User: The target is thioredoxin from Archangium.

Target sequence: MATIEIGKDDFKDIVSKEGIVILHWWAVWCGPCHSFSPVFEQASEQYPDIRFGKIDIEKEPELADAFAVRSLPTVMALRDGLMLFERAGELSAAELEELIRQVRALDMNEVRQRVVELRSQQ

Starting nanobody, numbered sequentially along the chain: QVQLVESGGGLVQAGDSLRLSCAASGRILVLLALGWFRQAPGKERERVASISLTGSNKDYADSVKGRFTISRDNAKRTLYLQMNTLKPEDTAVYYCAAMLGDLSWYWGQGTQVTVSS

Structure prediction before any mutation:
């Protein structure tokens, strides 16, 4: 399978590396999560250069709390360790493809520079 | 296209509290940061507070530190500004703002906050 099961022990390593990570926060009791899962799995086959991670909030309550995940499904996108997208609710295949296109188009050198400026010197 | 709609402004007395809300909408948008800016009559627009997408990195103008709190509700795509201990010098139009992937700030229409002495 092209998707990755993520837990607290490997979360930081997976999301902090260079490249794009897309996260699906889910639970077995979540009906809409089951509707979104095929869309997520199909995208993982279509974009082998992107890491597609699934986080079961029943197995990972500490991660869910740390990221304030209150609604399922929740989709997040990160690039080079920076969170760039977060939405509660499933994405259609077309929406997920649009998200990927926008994240790929970023100039991460410029993005990193502007994010540093926003944080101000501590 | 991002759409930002502010609400919660009004007329209050010095010392009062007020909570501003901002709804951000649009089809799939990469956001780098969200923030609040304000503009008093005859003055330039200034940053009041900003927050990273995760909510962990917050920054405030010195004039509002300790009185204002920025926060975000990820599920509702809503940004908040809690304004406590308001002063007449806080009187301004308050704008919700989003920094998009082109690294530019985009603004809402603004909501008026008036603090009477």
């Amino acid at each position: 399978m092209a998707t990755i099961e993520i837990g607290k022990d490997d979360f930081k390593d997976i999301v902090s590396k260079e490249g794009i990570v897309i996260l699906h926060w889910w639970a077995v009791w979540c009906g809409p999560c089951h509707s979104f899962s095929p869309v997520f799995e199909q995208a993982s086959e279509q974009y082998p250069d992107i890491r597609f991670g699934k986080i079961d909030i029943e197995k990972e309550p500490e991660l869910a709390d740390a990221f304030a995940v209150r609604s399922l499904p929740t989709v997040m996108a990160l690039r080079d360790g920076l969170m760039l997208f977060e939405r509660a609710g499933e994405l259609s295949a077309a929406e997920l493809e649009e998200l990927i296109r926008q994240v790929r188009a970023l100039d991460m050198n410029e993005v990193r520079q502007r994010v540093v400026e926003l944080r101000s010197q501590q | 296209q991002v759409q930002l709609v502010e609400s919660g402004g009004g007329l209050v007395q010095a010392g009062d509290s007020l909570r501003l809300s901002c709804a951000a909408s649009g089809r799939i948008l990469v956001l780098l940061a969200l923030g609040w800016f304000r503009q008093a009559p005859g003055k330039e627009r200034e940053r009041v507070a900003s927050i990273s997408l995760t909510g962990s990195n917050k920054d405030y103008a010195d004039s509002v530190k300790g009185r204002f709190t920025i926060s975000r509700d990820n599920a509702k795509r809503t940004l908040y500004l809690q304004m406590n201990t308001l002063k007449p010098e806080d009187t301004a139009v308050y704008y919700c703002a989003a920094m998009l992937g082109d690294l530019s700030w985009y603004w809402g229409q603004g909501t008026q906050v008036t603090v009477s002495s």

Advisor: Every structure and binding outcome here comes from prediction, and none from measurement.

User: What does L103->F do in the nanobody's CDR3?

Advisor: It is predicted to impair binding. L103 rests against the target's helical residues E110, V111 and R114, with a backbone hydrogen bond to R114. The phenylalanine candidate cannot be placed reliably, perhaps because a rigid ring fits this surface less well than leucine.

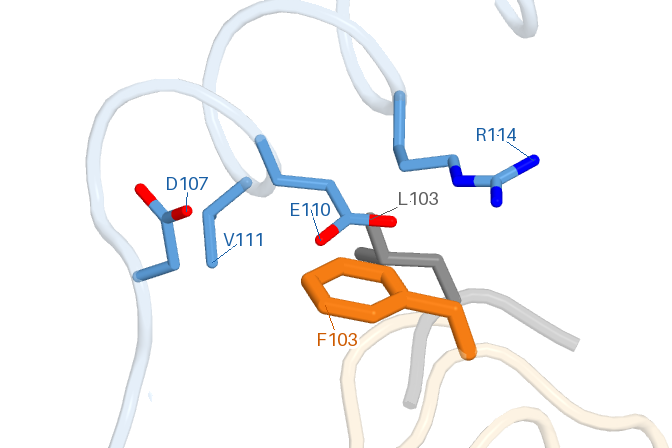
L103->F is shown near target E110, V111 and R114, with the old side chain gray, the new one orange and target residues blue. Throughout, dashed lines are the polar contacts of just the one model drawn; the discussion ignores those that don't recur across predictions.

User: What about L32->G in CDR1?

Advisor: The modelled interface deteriorates sharply. L32 makes a hydrophobic contact with the target's V111, and with glycine no dependable pose emerges. Removing the side chain probably leaves a gap and loosens the loop.

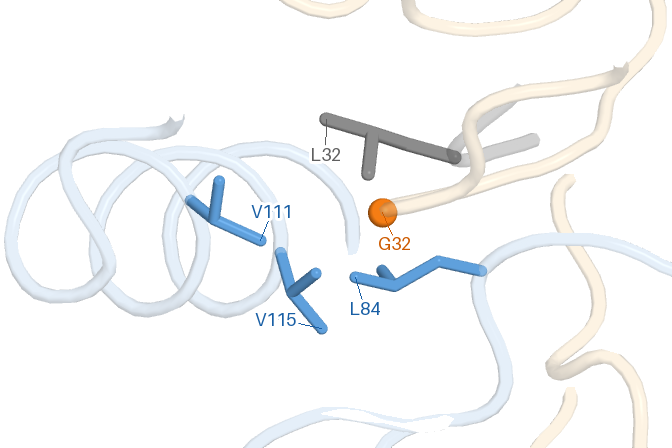
L32->G is shown with target L84, V111 and V115.

User: And L32->Y at the same position?

Advisor: This too is predicted to be very damaging. The leucine's contact with target V111 gives way to an uncertain binding mode. Taken with glycine, that suggests the site needs a nonpolar side chain of about leucine's size. The starting design remains the running best.

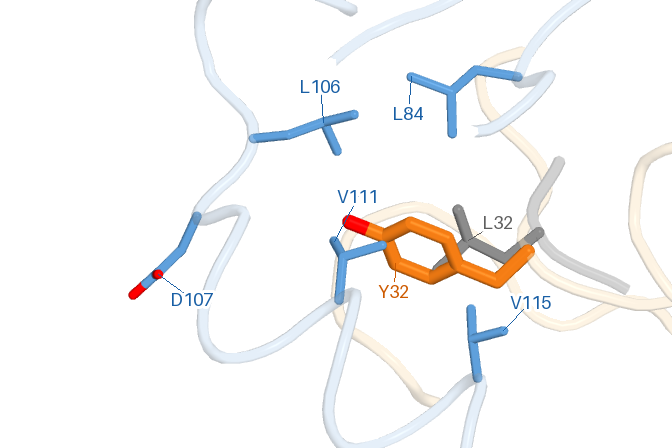
L32->Y is overlaid on the earlier pose, near target L84, L106 and V111.

User: How does G101->L in CDR3 fare?

Advisor: The candidate is predicted to bind far more weakly. G101 only grazes the target's L106, and the leucine version has no convincing pose. There may be no room for a side chain, or the loop may need a backbone shape that glycine adopts most easily.

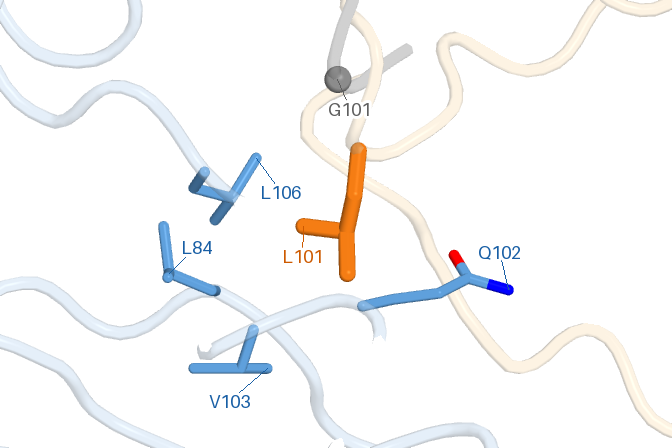
G101->L is shown with target Q102, V103 and L106.

User: What happens with W105->K, further along CDR3?

Advisor: Binding is predicted to be severely impaired. W105 lies against the target's L118, whereas the lysine candidate finds no reliable placement. Lysine lacks the broad nonpolar face of tryptophan, and its charge may be unwelcome near target R114.

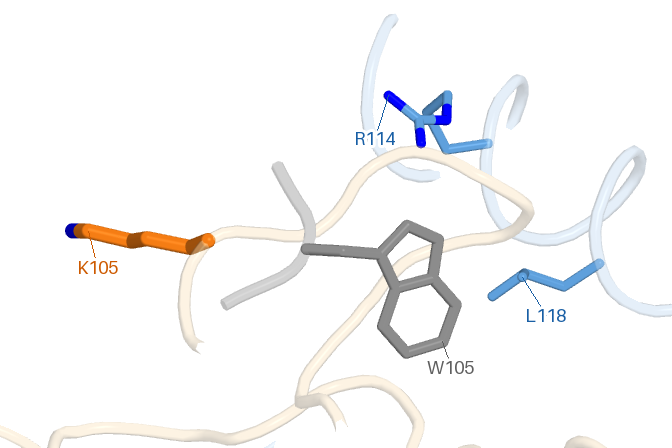
W105->K is overlaid on the earlier pose, beside target R114 and L118.

User: What does L29->A do in CDR1?

Advisor: The modelled interface improves greatly, and this becomes the running best. L29 only brushes the target's L84, F85 and Q102, and alanine stays just as lightly in touch with the last two. The gains are elsewhere: the nanobody's I28 and R77 now meet target R87, and its V30 reaches target V103. Shedding a bulky side chain that does little at the interface may let the loop settle better.

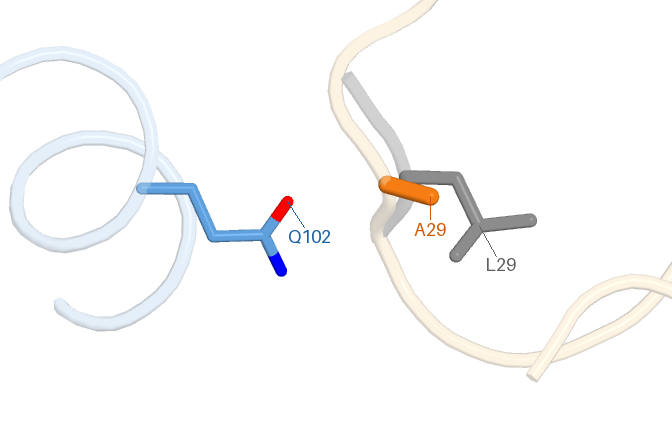
L29->A is shown beside target Q102.

User: With A29 in place, what about V30->I next door?

Advisor: That is predicted to weaken binding. Either side chain sits against the target's L84, Q102, V103 and L106, and the backbone hydrogen bond to Q102 survives. However, the nanobody's I28 loses target R87, and its framework R72 loses a salt bridge to target E86. The extra carbon may nudge the nanobody out of position.

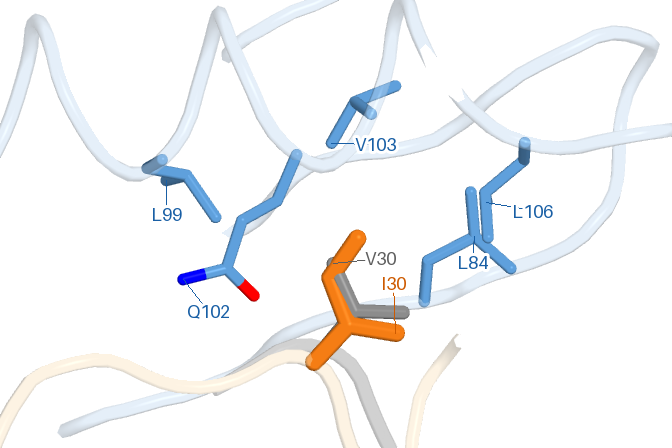
V30->I is shown among target L84, Q102, V103 and L106.

User: How about L53->W in CDR2?

Advisor: It is predicted to be strongly damaging. L53 lies along the target's strand at M83, L84 and F85, and with tryptophan the complex is no longer modelled with confidence. The double ring is plausibly too large to lie so close to the strand.

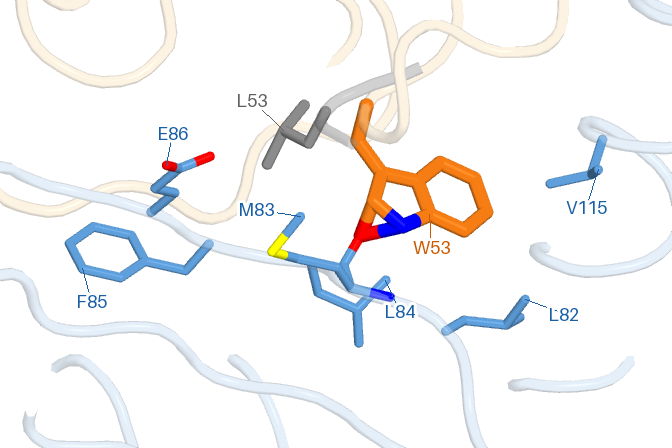
L53->W is shown along target M83, L84, F85 and E86.

User: What is the outcome of I28->T in CDR1?

Advisor: Much weaker binding is predicted. I28 nestles among the target's F85, R87, L91, E95 and L99, and its backbone hydrogen-bonds to Q102. Threonine keeps F85 and forms a hydrogen bond to R87, but loses the rest. A new polar contact apparently cannot repay the loss of packing in this largely hydrophobic patch.

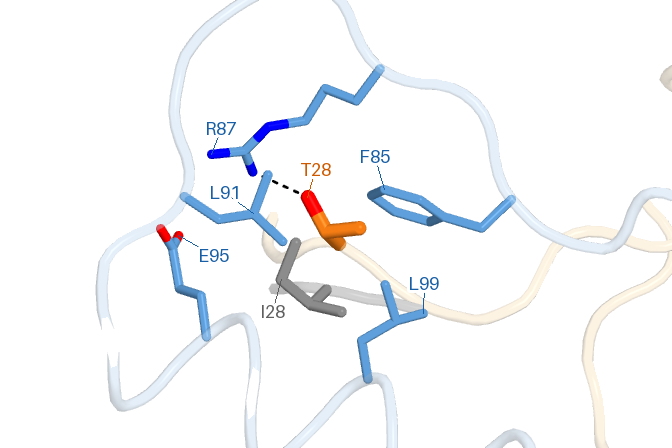
I28->T is shown with target F85, R87, L91, E95 and L99.

User: What about V30->Y/L53->M together?

Advisor: The pair is predicted to impair binding heavily. No trustworthy pose remains to replace V30's contacts around target Q102 or L53's along target M83 to F85. Tyrosine may crowd a site where even isoleucine does worse, but the two edits cannot be judged separately.

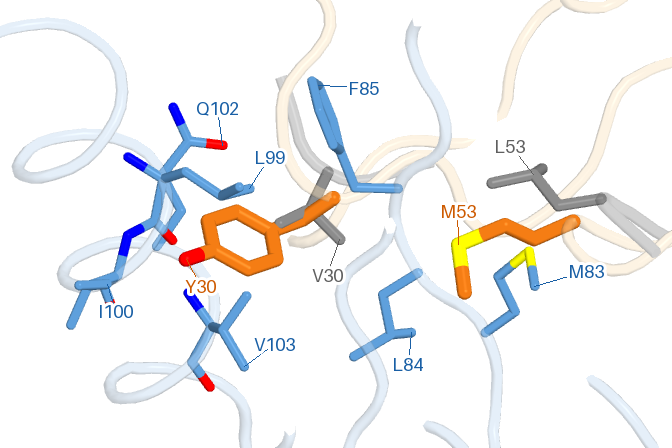
V30->Y/L53->M is overlaid on the earlier pose, near target M83, L84, F85, Q102 and V103.

User: And T54->A in CDR2?

Advisor: This is predicted to be advantageous, and it joins A29 in the running best. Threonine leans on the target's M83, while alanine forms a backbone-to-backbone hydrogen bond with it. The smaller side chain probably lets the loop approach the strand.

Other contacts shift too. The nanobody's R47 gains a hydrogen bond to the backbone of target L118, its I28 trades target R87 and L99 for E98, and its V30 leaves target L84.

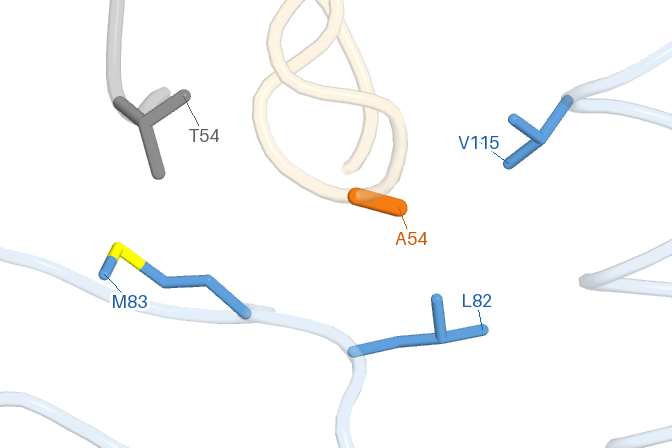
T54->A is shown near target L82, M83 and V115, with the old binder laid onto the new pose.

User: What does I28->V/N57->S do, with one edit in CDR1 and one in CDR2?

Advisor: The candidate is predicted to bind more tightly, so both edits enter the running best. V28 keeps the target's F85 and E95 and the backbone hydrogen bond to Q102, exchanging L91 and E98 for L99. S57 only skims target R119, which N57 rests against. The nanobody's L53 gains contact with target M83, while its L103 loses packing against target R114.

Neither edit can take the credit alone. Still, valine has roughly threonine's shape, which hints that the trouble with T28 is its polarity.

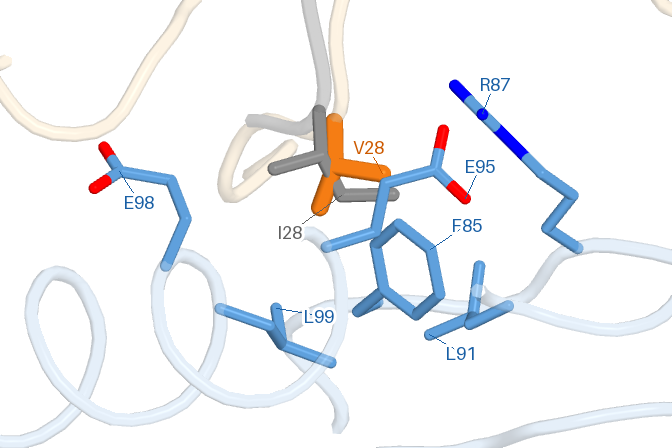
I28->V is shown with target F85, L91, E95, E98 and L99.

User: Back at position 54, what about A54->V?

Advisor: The modelled interface deteriorates. Valine reaches the target's L82 and V115, and the nanobody's L103 regains packing against target R114, but the backbone hydrogen bond with target M83 disappears. Valine and threonine both branch close to the backbone, and both lack this bond, so branching may hold the loop off the strand.

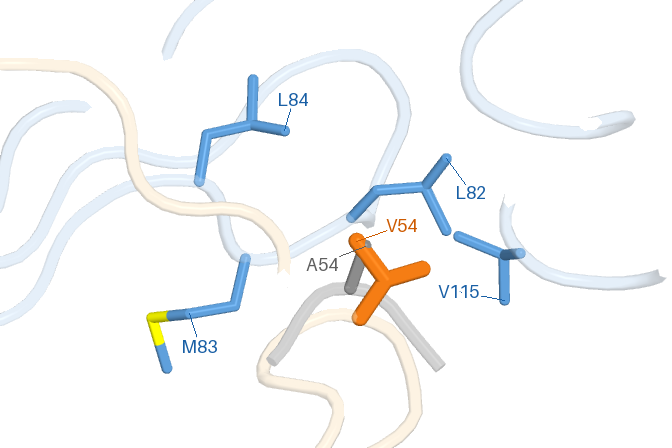
A54->V is shown with target L82, M83 and V115.

User: And the combination A54->V/L103->F?

Advisor: It is predicted to bind far more weakly than the running best. V54 again gives up the bond to target M83, here touching L82, V111 and V115. F103 keeps leucine's contacts and adds packing against target R114, while the nanobody's M99 loses that residue. The drop is larger than with A54->V alone, suggesting that the ring adds a cost, perhaps by displacing M99.

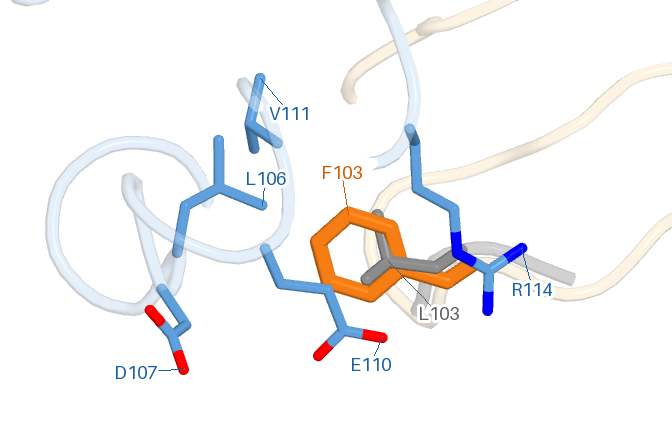
L103->F is shown with target E110, V111 and R114.

User: How does L53->Y/M99->D fare, across CDR2 and CDR3?

Advisor: These edits are predicted to be highly damaging. L53 normally touches the target's M83, and M99 lies against its R114 and L118, but this candidate has no credible pose. Tyrosine may be too bulky, and aspartate may suit the nonpolar L118 poorly despite the nearby arginine. Either or both could be responsible.

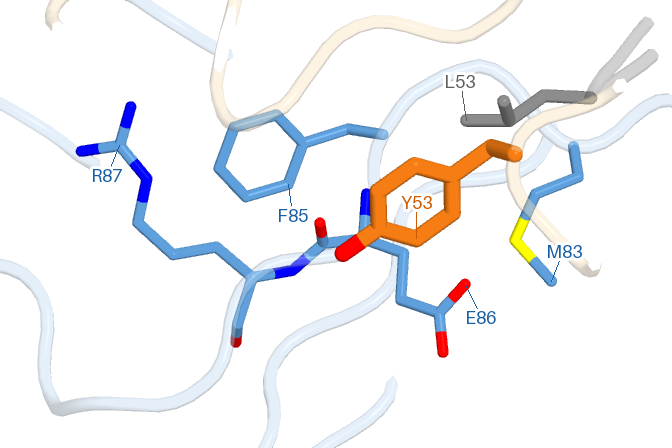
L53->Y is overlaid on the earlier pose, near target M83, F85 and E86.

User: What about A33->F in CDR1?

Advisor: It is predicted to impair binding. Alanine scarcely reaches the target's L118, while phenylalanine presses against both V115 and L118. The nanobody's S57 gains a hydrogen bond to target R119, and its D59 loses contact with that residue. These changes do not clearly explain the decline, and A33 stays.

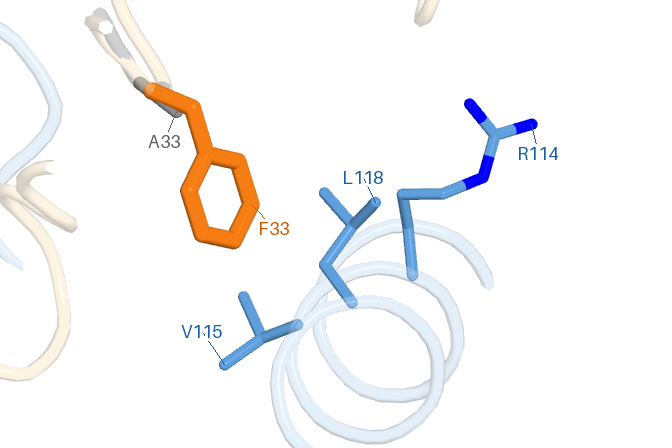
A33->F is shown with target R114, V115 and L118.

User: What does S52->L do in CDR2?

Advisor: It is predicted to be tolerated, with essentially no change, so the running best keeps serine. S52 has only glancing contact with the target's V115 and L118, whereas leucine settles against V115 and R119. The nanobody's V30, A54 and L103 also gain packing against target L84, L82 and R114, respectively. In exchange, its R47 loses the hydrogen bond to target L118, L53 leaves target M83, and A54 loses its backbone bond there. Gains and losses appear to cancel.

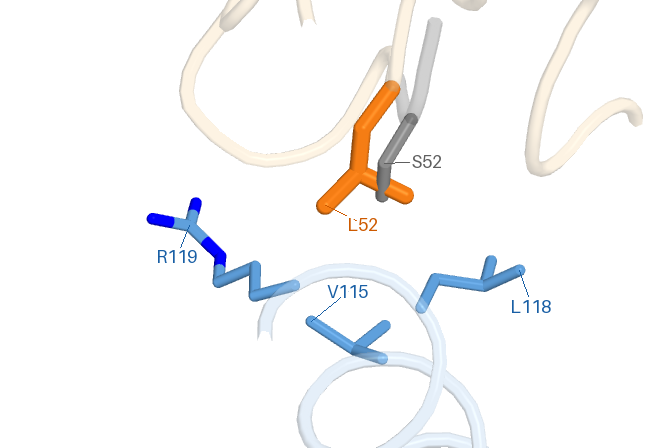
S52->L is shown with target V115, L118 and R119.

User: Which design is best overall, and what does this target want from a binder?

Advisor: The best carries I28->V/L29->A/T54->A/N57->S. It has a confidently modelled interface and is predicted to bind far more tightly than the starting design.

Final sequence: QVQLVESGGGLVQAGDSLRLSCAASGRVAVLLALGWFRQAPGKERERVASISLAGSSKDYADSVKGRFTISRDNAKRTLYLQMNTLKPEDTAVYYCAAMLGDLSWYWGQGTQVTVSS

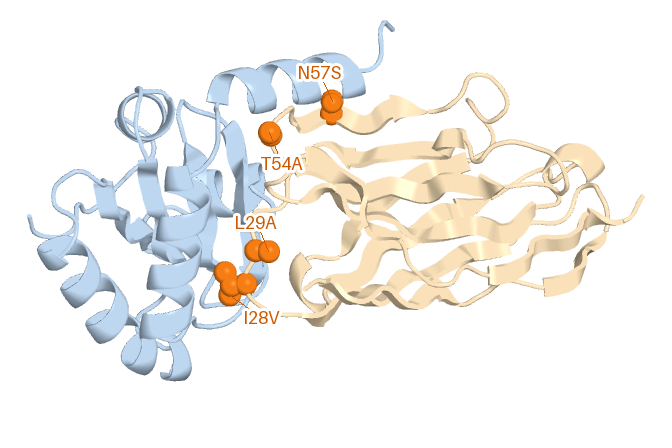
The whole final complex is shown with the target pale blue, the binder pale orange and the side chains that differ from the start as orange spheres.

The predictions favor compact hydrophobic side chains in CDR1: V28 against the target's F85 and L99, V30 against its V103 and L106, and L32 against its V111. Backbone hydrogen bonds accompany this packing, from the nanobody's V28 and V30 to target Q102, from L31 to target L84, and from A54 to target M83. Along that same strand, the nanobody's L53 rests on M83 and its R72 forms a salt bridge with E86.

On the target helix running from E110 to L118, the favored designs keep CDR3's nonpolar M99, L103 and W105. Small residues are preferred at nanobody positions 29, 33, 54 and 101, while position 52 accepts serine or leucine.

The predictions argue against threonine at 28, extra bulk at 30, glycine at 32, branching at 54, lysine at 105, and the aromatic rings tried at 32, 33, 53 and 103. In these models, a close fit of the loops appears to matter more than added side-chain contact.